Client: The target is a (2Fe-2S)-binding domain-containing protein from Sulfobacillus, possibly just one domain of it, and the binder is an 87-residue minibinder.

Target sequence: MTTELPLDTRKVRLTVNDIPYDLLVPNDERLLETLRERLHLFSARYGCGSGHCGSCVVWVDHKPVPSCLVLTGRVKGKVTTLEGLAQDPAMQRLLDAFSEEHAAQCGYCTPGMLMSARHRLEQSNGELDEEAWKDVLEGHVCRCTGYYAPLRALKRVTPHAVD

Starting design: NVVDELLKMSIEELKEFFNSEKARRELEELRREGGSAIIIYYTVERIRHILKKSKSEEEAKRIVKQIIKMLKNNKNFRRFIKIVKHQ

Backbone model:
């Protein structure tokens, strides 16, 4: 085990939003810290720090992960944050629907929720029912709203969704 | 294409463009607008931060230009660029 003063660090090759980075990071640094403090990707939000609230959700190899629990040095896949989906039409529709339905966009829960929702759309042929959207919302703790406005927004994006 | 002009800028010109008071004001309009514009708000804030804080101007220029290139066809980004350039 190699220890360097004053920090135990390692070299990490990380691809985020299709841009490669060579970083020297502490061994205990979490992906959320790297994204925000080193790469200035501010859509990923600090939340509970324990993986329960979903505010820090990003993608690693197209799978939602709580970036606050993932060690930067252990990431083996490509990382995607909300900024990386700027050209994605489905994410654009999700963002516009959330705005039009006045779903809470306080900045702490919404980006993570959208990352999970976009992933669920990718896993389907666009035929998601209300229960599927409720499952997505239940993975995210947001005290800004009840479930009605986010659910209405998600249903607008999937026109085949029942009720 | 107004975005192509940014890709030709020096690091000093990029700093002047993105750190200007006009860019700051238009960035606040993007934040207030919300919806899909919020992604451009986050991204321009990131560009401003990179240009202010990078230890390597060569690396900052590389990263910023890659970000700009990825957004070449984004309507909110193009609108932001047009407004900041033409006032």
């Amino acid at each position: 085990m190699t220890t360097e003063l004053p920090l135990d660090t390692r070299k990490v090759r990380l691809t985020v939003n299709d841009i490669p980075y060579d970083l020297l990071v502490p061994n205990d640094e979490r992906l959320l810290e790297t994204l925000r403090e080193r790469l200035h990707l501010f859509s990923a939000r600090y939340g509970c720090g324990s993986g329960h609230c979903g505010s820090c959700v990003v993608w690693v190899d197209h799978k939602p992960v709580p970036s606050c629990l993932v060690l930067t040095g252990r990431v083996k896949g490509k990382v995607t944050t909300l900024e990386g989906l700027a050209q994605d039409p489905a994410m654009q529709r999700l963002l516009d629907a959330f705005s039009e339905e006045h779903a809470a966009q306080c900045g702490y829960c919404t980006p993570g929720m959208l990352m999970s929702a976009r992933h669920r759309l990718e896993q389907s042929n666009g035929e998601l029912d209300e229960e599927a959207w409720k499952d997505v919302l239940e993975g995210h703790v947001c005290r800004c709203t009840g479930y009605y406005a986010p659910l209405r927004a998600l249903k607008r994006v999937t026109p085949h969704a029942v009720d | 294409n107004v975005v192509d002009e940014l890709l030709k800028m020096s690091i000093e010109e990029l700093k002047e463009f993105f750190n200007s008071e006009k860019a700051r004001r238009e960035l606040e309009e993007l934040r207030r607008e919300g919806g899909s514009a919020i992604i451009i708000y986050y991204t321009v804030e990131r560009i401003r931060h990179i240009l202010k804080k990078s230890k390597s101007e060569e690396e900052a220029k590389r990263i910023v230009k890659q970000i700009i290139k990825m957004l070449k066809n984004n309507k909110n980004f193009r609108r932001f660029i047009k407004i900041v350039k033409h006032q």

How does this design sit on the target?

Consultant: Every structure and every effect on binding here comes from computation, not experiment. The binder leans mainly on its fourth and fifth helices. Along helix 4, Ser36 hydrogen-bonds to the target's Asp96, and Ile39 nestles among the target's Leu82, Glu83, Ala86 and Leu95. The binder's Tyr42 rests on the target's Phe42, Ser43 and Glu83 and hydrogen-bonds to its Arg45. Further along, the binder's Arg46 and His49 meet the target loop around His40.

From helix 5, Ile63, Gln66 and Met70 cover a target strand carrying Ile19 and Tyr21. In the following binder loop, Asn74 hydrogen-bonds to the target's Ala86 and Gln87.

Client: Take R46Y. The binder's Arg46 hydrogen-bonds to the target's Tyr21 and Leu39 backbone, and lies against His40 and Leu41. Rate the swap as positive, negative or null for predicted affinity.

Consultant: Negative, most likely. Tyrosine keeps the bond to Tyr21 and the contact with Leu41, but loses Leu39 and His40. Elsewhere, helix 5 gains contact with the target's Ile19, while the binder's Asn74 lets go of Gln87. A rigid ring probably cannot reach the loop backbone as a flexible polar chain can. The starting design remains the incumbent, the best so far.

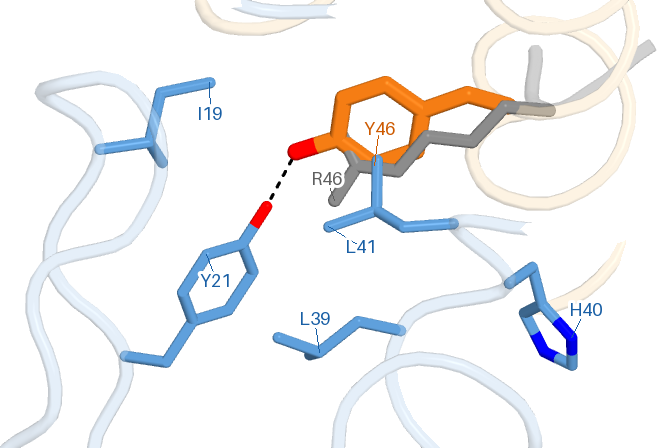
R46Y beside the target's Ile19, Tyr21, Leu39, His40 and Leu41, with the old side chain in gray, the new one in orange and target residues in blue. These views use one predicted model apiece and draw its polar contacts as dashes; some don't hold up in repeat predictions, and the text doesn't count them.

Client: In helix 5, the binder's Arg62 only grazes the target's Ile19 and Pro20. Tell me whether R62H leaves predicted binding better or worse than the incumbent's.

Consultant: Worse, so arginine stays. Histidine makes no lasting contact with the target. It may be too short to reach the strand, though so faint an original contact is thin evidence.

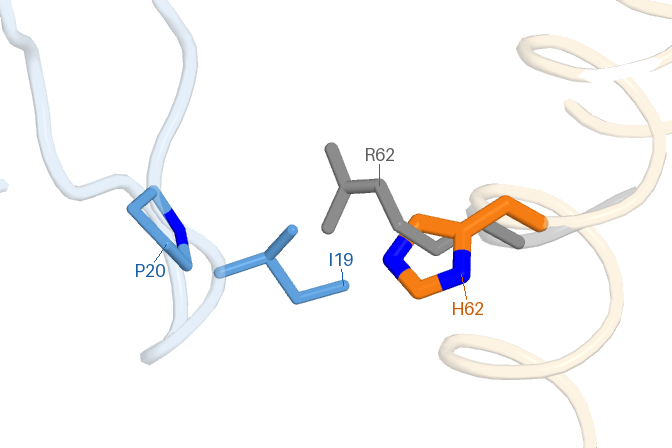
R62H with the target's Ile19 and Pro20.

Client: The next mutant pairs G35R with S36H. Gly35, in a binder loop, skims the target's Leu95, Asp96, Ser99 and Gln105. Ser36 touches Gln92 and bonds to Asp96 through both side chain and backbone. In the model, does the pair tighten or loosen the complex?

Consultant: It loosens the modelled complex, and neither swap is kept. Arg35 bonds to the backbone of the target's Ala104, and His36 bonds to Ser99, but the hold on Asp96 and Gln92 is gone. The new bonds apparently fail to replace it, though the blame cannot be divided between the swaps.

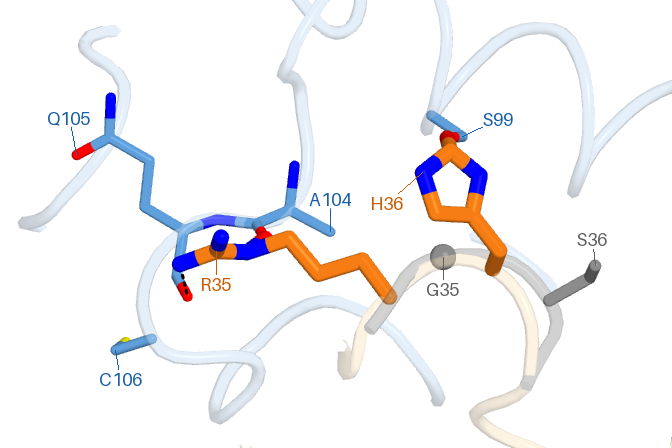
G35R and S36H, with the old binder laid onto the new pose, near the target's Ser99, Ala104, Gln105 and Cys106.

Client: Lys15, in the binder's helix 2, has no persistent contact with the target. Is K15R likely to hurt the interaction?

Consultant: No, it is predicted to help, and this mutant becomes the incumbent. Arg15 makes no lasting contact either, so the interface does not explain the gain.

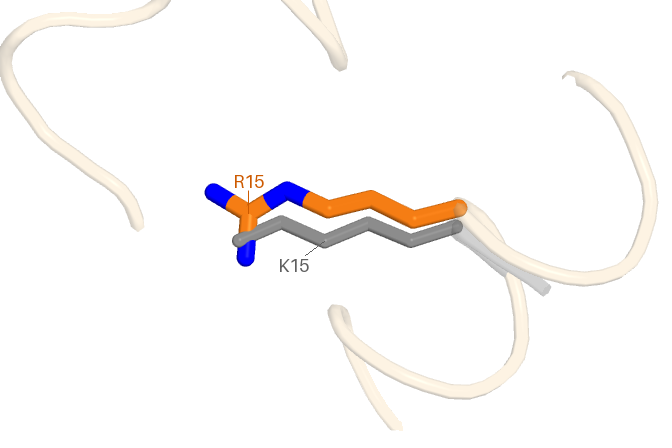
K15R, with no target residue near enough to be drawn.

Client: Now S36A with I63V. The binder's Ser36 holds the target's Asp96 and touches Gln92, and its Ile63 rests on Tyr21. How is the computed favourability of binding affected?

Consultant: It goes down sharply, and both swaps are dropped. Ala36 keeps the Gln92 contact and the backbone bond to Asp96, but has no hydroxyl to offer the carboxylate. Val63 still touches Tyr21, with one carbon fewer. The missing side-chain bond is the more visible suspect, but the mutant does not isolate it.

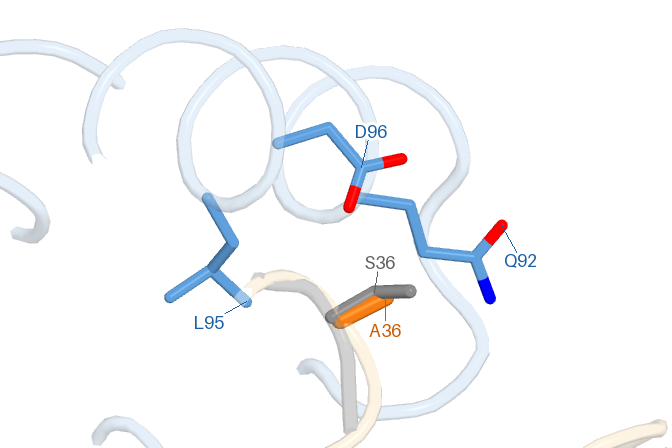
S36A with the target's Gln92, Leu95 and Asp96.

Client: In the incumbent, the binder's Met70 lies against the target's Asp18 and Ile19. Does M70Q weaken the interaction?

Consultant: No, the predicted interaction tightens, and Gln70 joins Arg15 in the incumbent. Glutamine still touches Ile19 and adds a hydrogen bond to the backbone of the target's Asn17. This edge of the site is rich in polar groups, so it plausibly suits a polar side chain better than methionine, whether or not that particular bond matters.

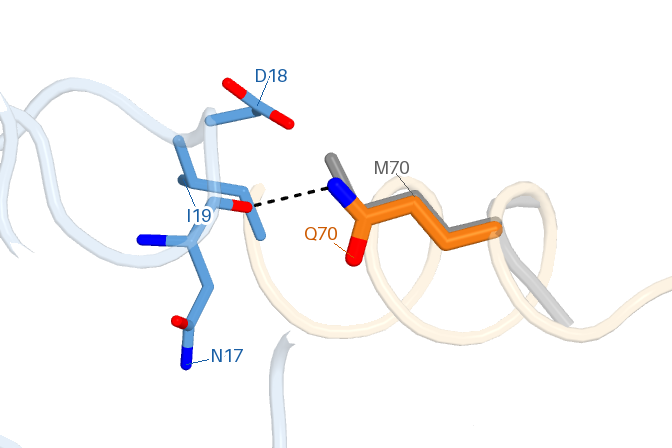
M70Q with the target's Asn17, Asp18 and Ile19.

Client: The binder's Ile39 sits among the target's Leu82, Glu83, Ala86 and Leu95. Is I39W positive, negative or null for predicted affinity?

Consultant: Strongly negative, most likely, so isoleucine stays. The mutant cannot be placed on the target with confidence, leaving no new contacts to trust. My inference is that this largely hydrophobic pocket is particular about shape and cannot accommodate an indole ring.

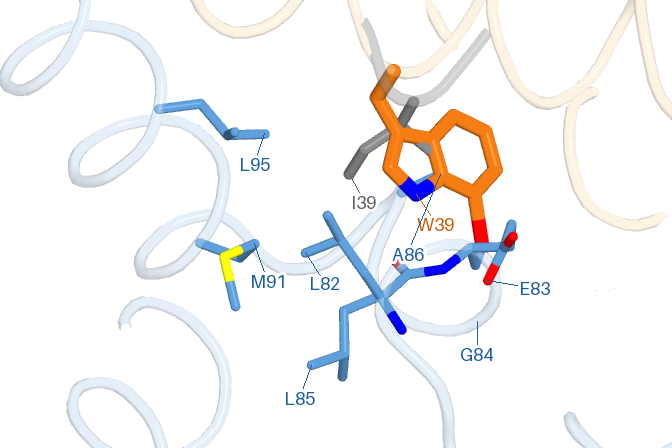
I39W with the target's Leu82, Glu83, Ala86, Met91 and Leu95.

Client: Consider R46P with I63V. The binder's Arg46 bonds to the target's Tyr21 and Leu39 and touches His40 and Leu41, while Ile63 rests on Tyr21. Is predicted binding better or worse?

Consultant: Worse, and the incumbent stands. Pro46 still touches His40 and Leu41 but makes neither hydrogen bond, and proline tends to strain a helix. Val63 contacts both Ile19 and Tyr21. The loss at position 46 is a reasonable explanation, though valine, present in both this mutant and the S36A one, may contribute.

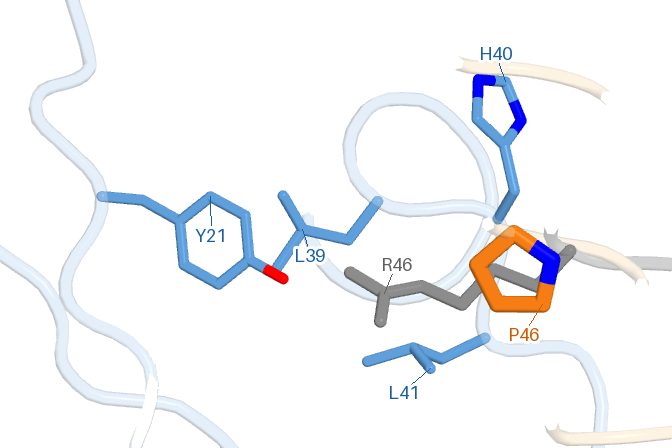
R46P with the target's Tyr21, Leu39, His40 and Leu41.

Client: Lys82, in the binder's helix 6, has no persistent contact with the target. Does K82R tighten or loosen the modelled complex?

Consultant: Neither; the modelled complex is about as stable as before, and lysine is retained. Arg82 also stays clear of the target, so an exchange that preserves the charge has little to act on.

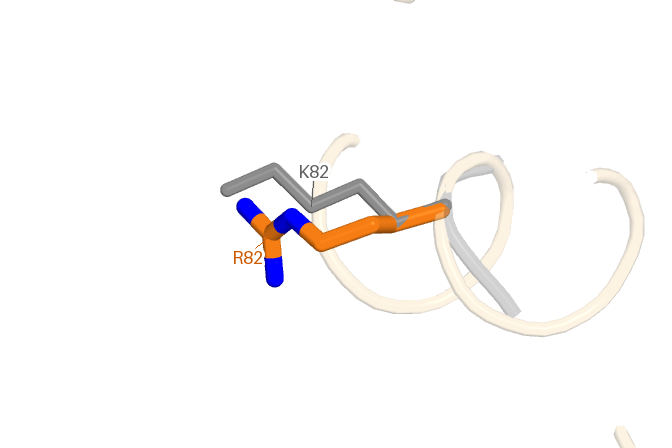
K82R, with no target residue within drawing range.

Client: The binder's Asn74 bonds to the backbone of the target's Ala86, and both touches and bonds to Gln87. Is N74T likely to hurt?

Consultant: Yes, it likely hurts predicted binding, so asparagine stays. Thr74 keeps a bond to Gln87 but loses the close packing there and the bond to Ala86. A new backbone bond from the binder's Gln70 to Gln87 does not compensate. Threonine's shorter, branched side chain probably cannot reach as the amide does.

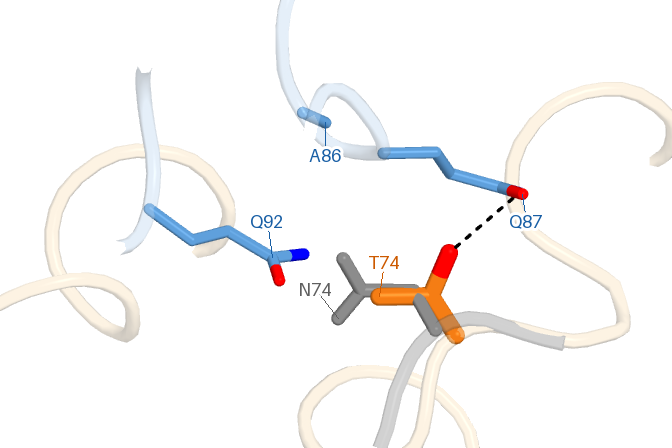
N74T with the target's Ala86, Gln87 and Gln92.

Client: Back to the binder's Ser36, against the target's Gln92 and bonded to Asp96. How does S36N alone affect the computed favourability of binding?

Consultant: It is essentially unaffected, and the incumbent keeps serine. Asn36 gives up the backbone bond to Asp96 but retains a side-chain bond to it, bonds to the Gln92 backbone and touches Leu95. The alanine and histidine mutants both lacked a side-chain bond to Asp96, so a small donor may be what this spot needs, although each carried a second swap.

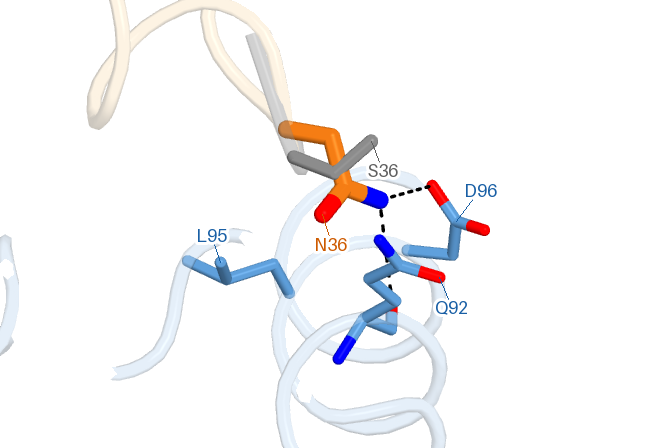
S36N with the target's Gln92, Leu95 and Asp96.

Client: The binder's His49 lies against the target's His40 and Phe42. Does H49R weaken the interaction?

Consultant: Yes, it weakens the predicted interaction, and histidine is kept. Arg49 touches the same residues, so the contacts alone do not account for it. Perhaps a compact ring fits these aromatic neighbours better than a long charged chain.

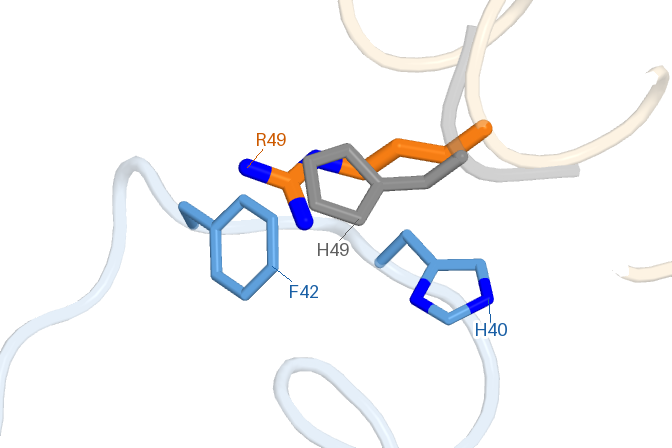
H49R with the target's His40 and Phe42.

Client: Another mutant combines I39M and I63Y. The binder's Ile39 occupies the pocket by the target's Leu82 and Leu95, and Ile63 rests on Tyr21. Positive, negative or null?

Consultant: Strongly negative for predicted affinity, so neither carries forward. Met39 meets the same pocket residues, and Tyr63 touches Ile19 as well as Tyr21. However, the binder's Tyr42 loses the target's Ser43, and its Arg62 loses a bond that the incumbent makes to the Pro20 backbone. Either swap could be disturbing how the helices sit; touching the same residues need not mean fitting them equally well.

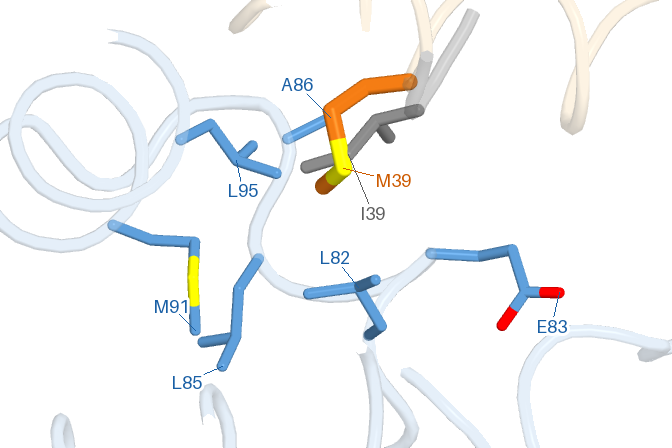
I39M with the target's Leu82, Glu83, Leu85, Ala86, Met91 and Leu95.

Client: Now T43N with R46Q. The binder's Thr43 just brushes the target's Glu83. Arg46 bonds to Tyr21 and Leu39 and touches His40 and Leu41. Tell me whether predicted binding ends up better or worse.

Consultant: Better, and both swaps enter the incumbent. Asn43 settles against Glu83 and bonds to its backbone. Gln46 preserves arginine's contacts, including the Leu39 backbone bond that tyrosine and proline lost. The binder's Ile38 now meets the target's Leu95, and Ile63 and Ile67 meet Ile19, though Asn74 loses its bond to Gln87. The amides may let the helices seat more closely, but neither can be credited alone.

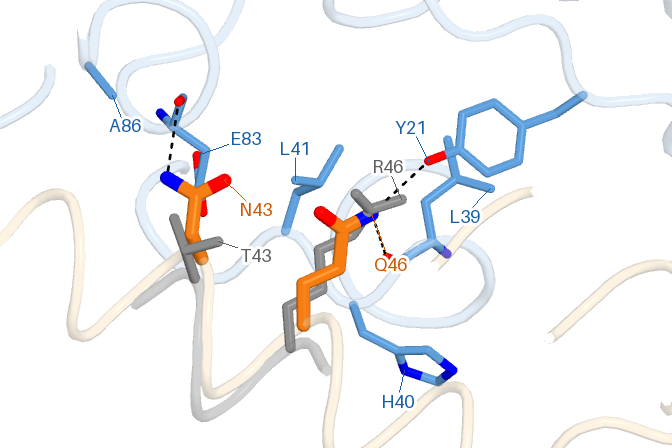
R46Q and T43N with the target's Tyr21, Leu39, His40, Leu41, Glu83 and Ala86.

Client: The binder's Gln70 bonds to the target's Asn17 backbone, touches Ile19 and uses its own backbone to bond to Gln87. In the model, does Q70E tighten or loosen the complex?

Consultant: Neither; modelled binding is about equal, and glutamine stays. Glu70 keeps the backbone bond to Gln87, but loses Asn17 and Ile19 and brings its negative charge close to the target's Asp18. The contacts would suggest a penalty and do not explain its absence. The Asn17 bond thus seems dispensable, and polarity may matter more here.

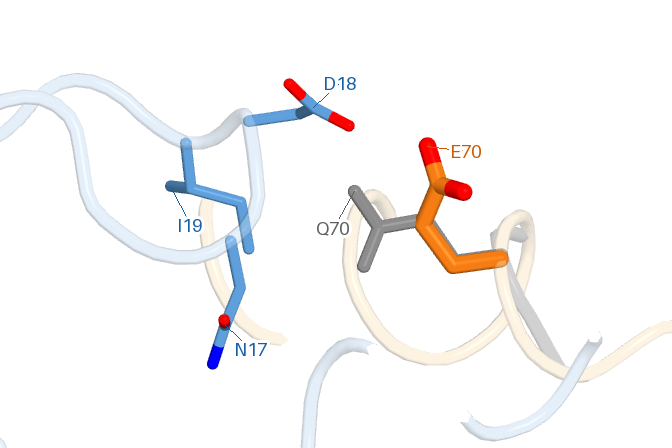
Q70E with the target's Asn17, Asp18 and Ile19.

Client: Which design is best overall?

Consultant: The incumbent carrying K15R, T43N, R46Q and M70Q. It is predicted to bind far better than the starting design, with a confidently modelled interface.

Final design: NVVDELLKMSIEELREFFNSEKARRELEELRREGGSAIIIYYNVEQIRHILKKSKSEEEAKRIVKQIIKQLKNNKNFRRFIKIVKHQ

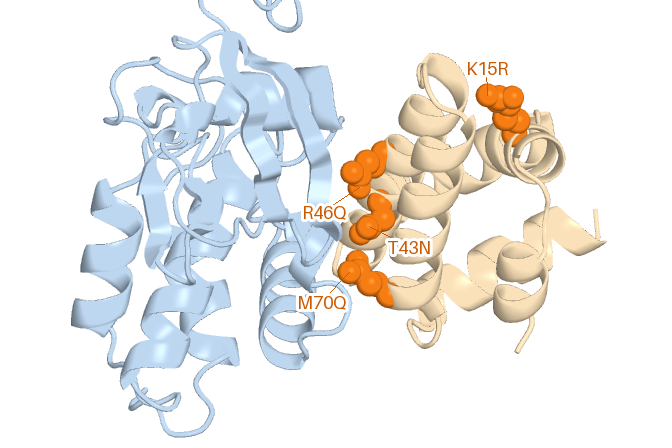
The whole final complex, with the target in pale blue, the binder in pale orange and the side chains that differ from the start as orange spheres.

Client: So what does this target want from a binder?

Consultant: The predictions favor compact hydrophobic side chains flanked by well-placed hydrogen bonds. On helix 4, that means isoleucine at 39 for the pocket formed by the target's Leu82, Ala86 and Leu95, and serine or asparagine at 36 for Asp96. Asparagine at 43 and glutamine at 46, favored as a pair, reach the target's backbone at Glu83 and Leu39. Histidine suits 49, beside the target's His40 and Phe42. The binder's Tyr42 has extensive contacts, but no mutant tests it.

On and after helix 5, the predictions favor arginine at 62, isoleucine at 63 over the target's Ile19 and Tyr21, glutamine or glutamate at 70, and asparagine at 74 for the Ala86 backbone. Arginine at 15 is also favored, for no visible reason.

They argue against tryptophan at 39, tyrosine at 46, arginine at 49, histidine at 62 and threonine at 74. With less certainty, since these swaps came in pairs, they also disfavor arginine at 35, losing the Asp96 bond at 36, methionine at 39, proline at 46, and valine or tyrosine at 63.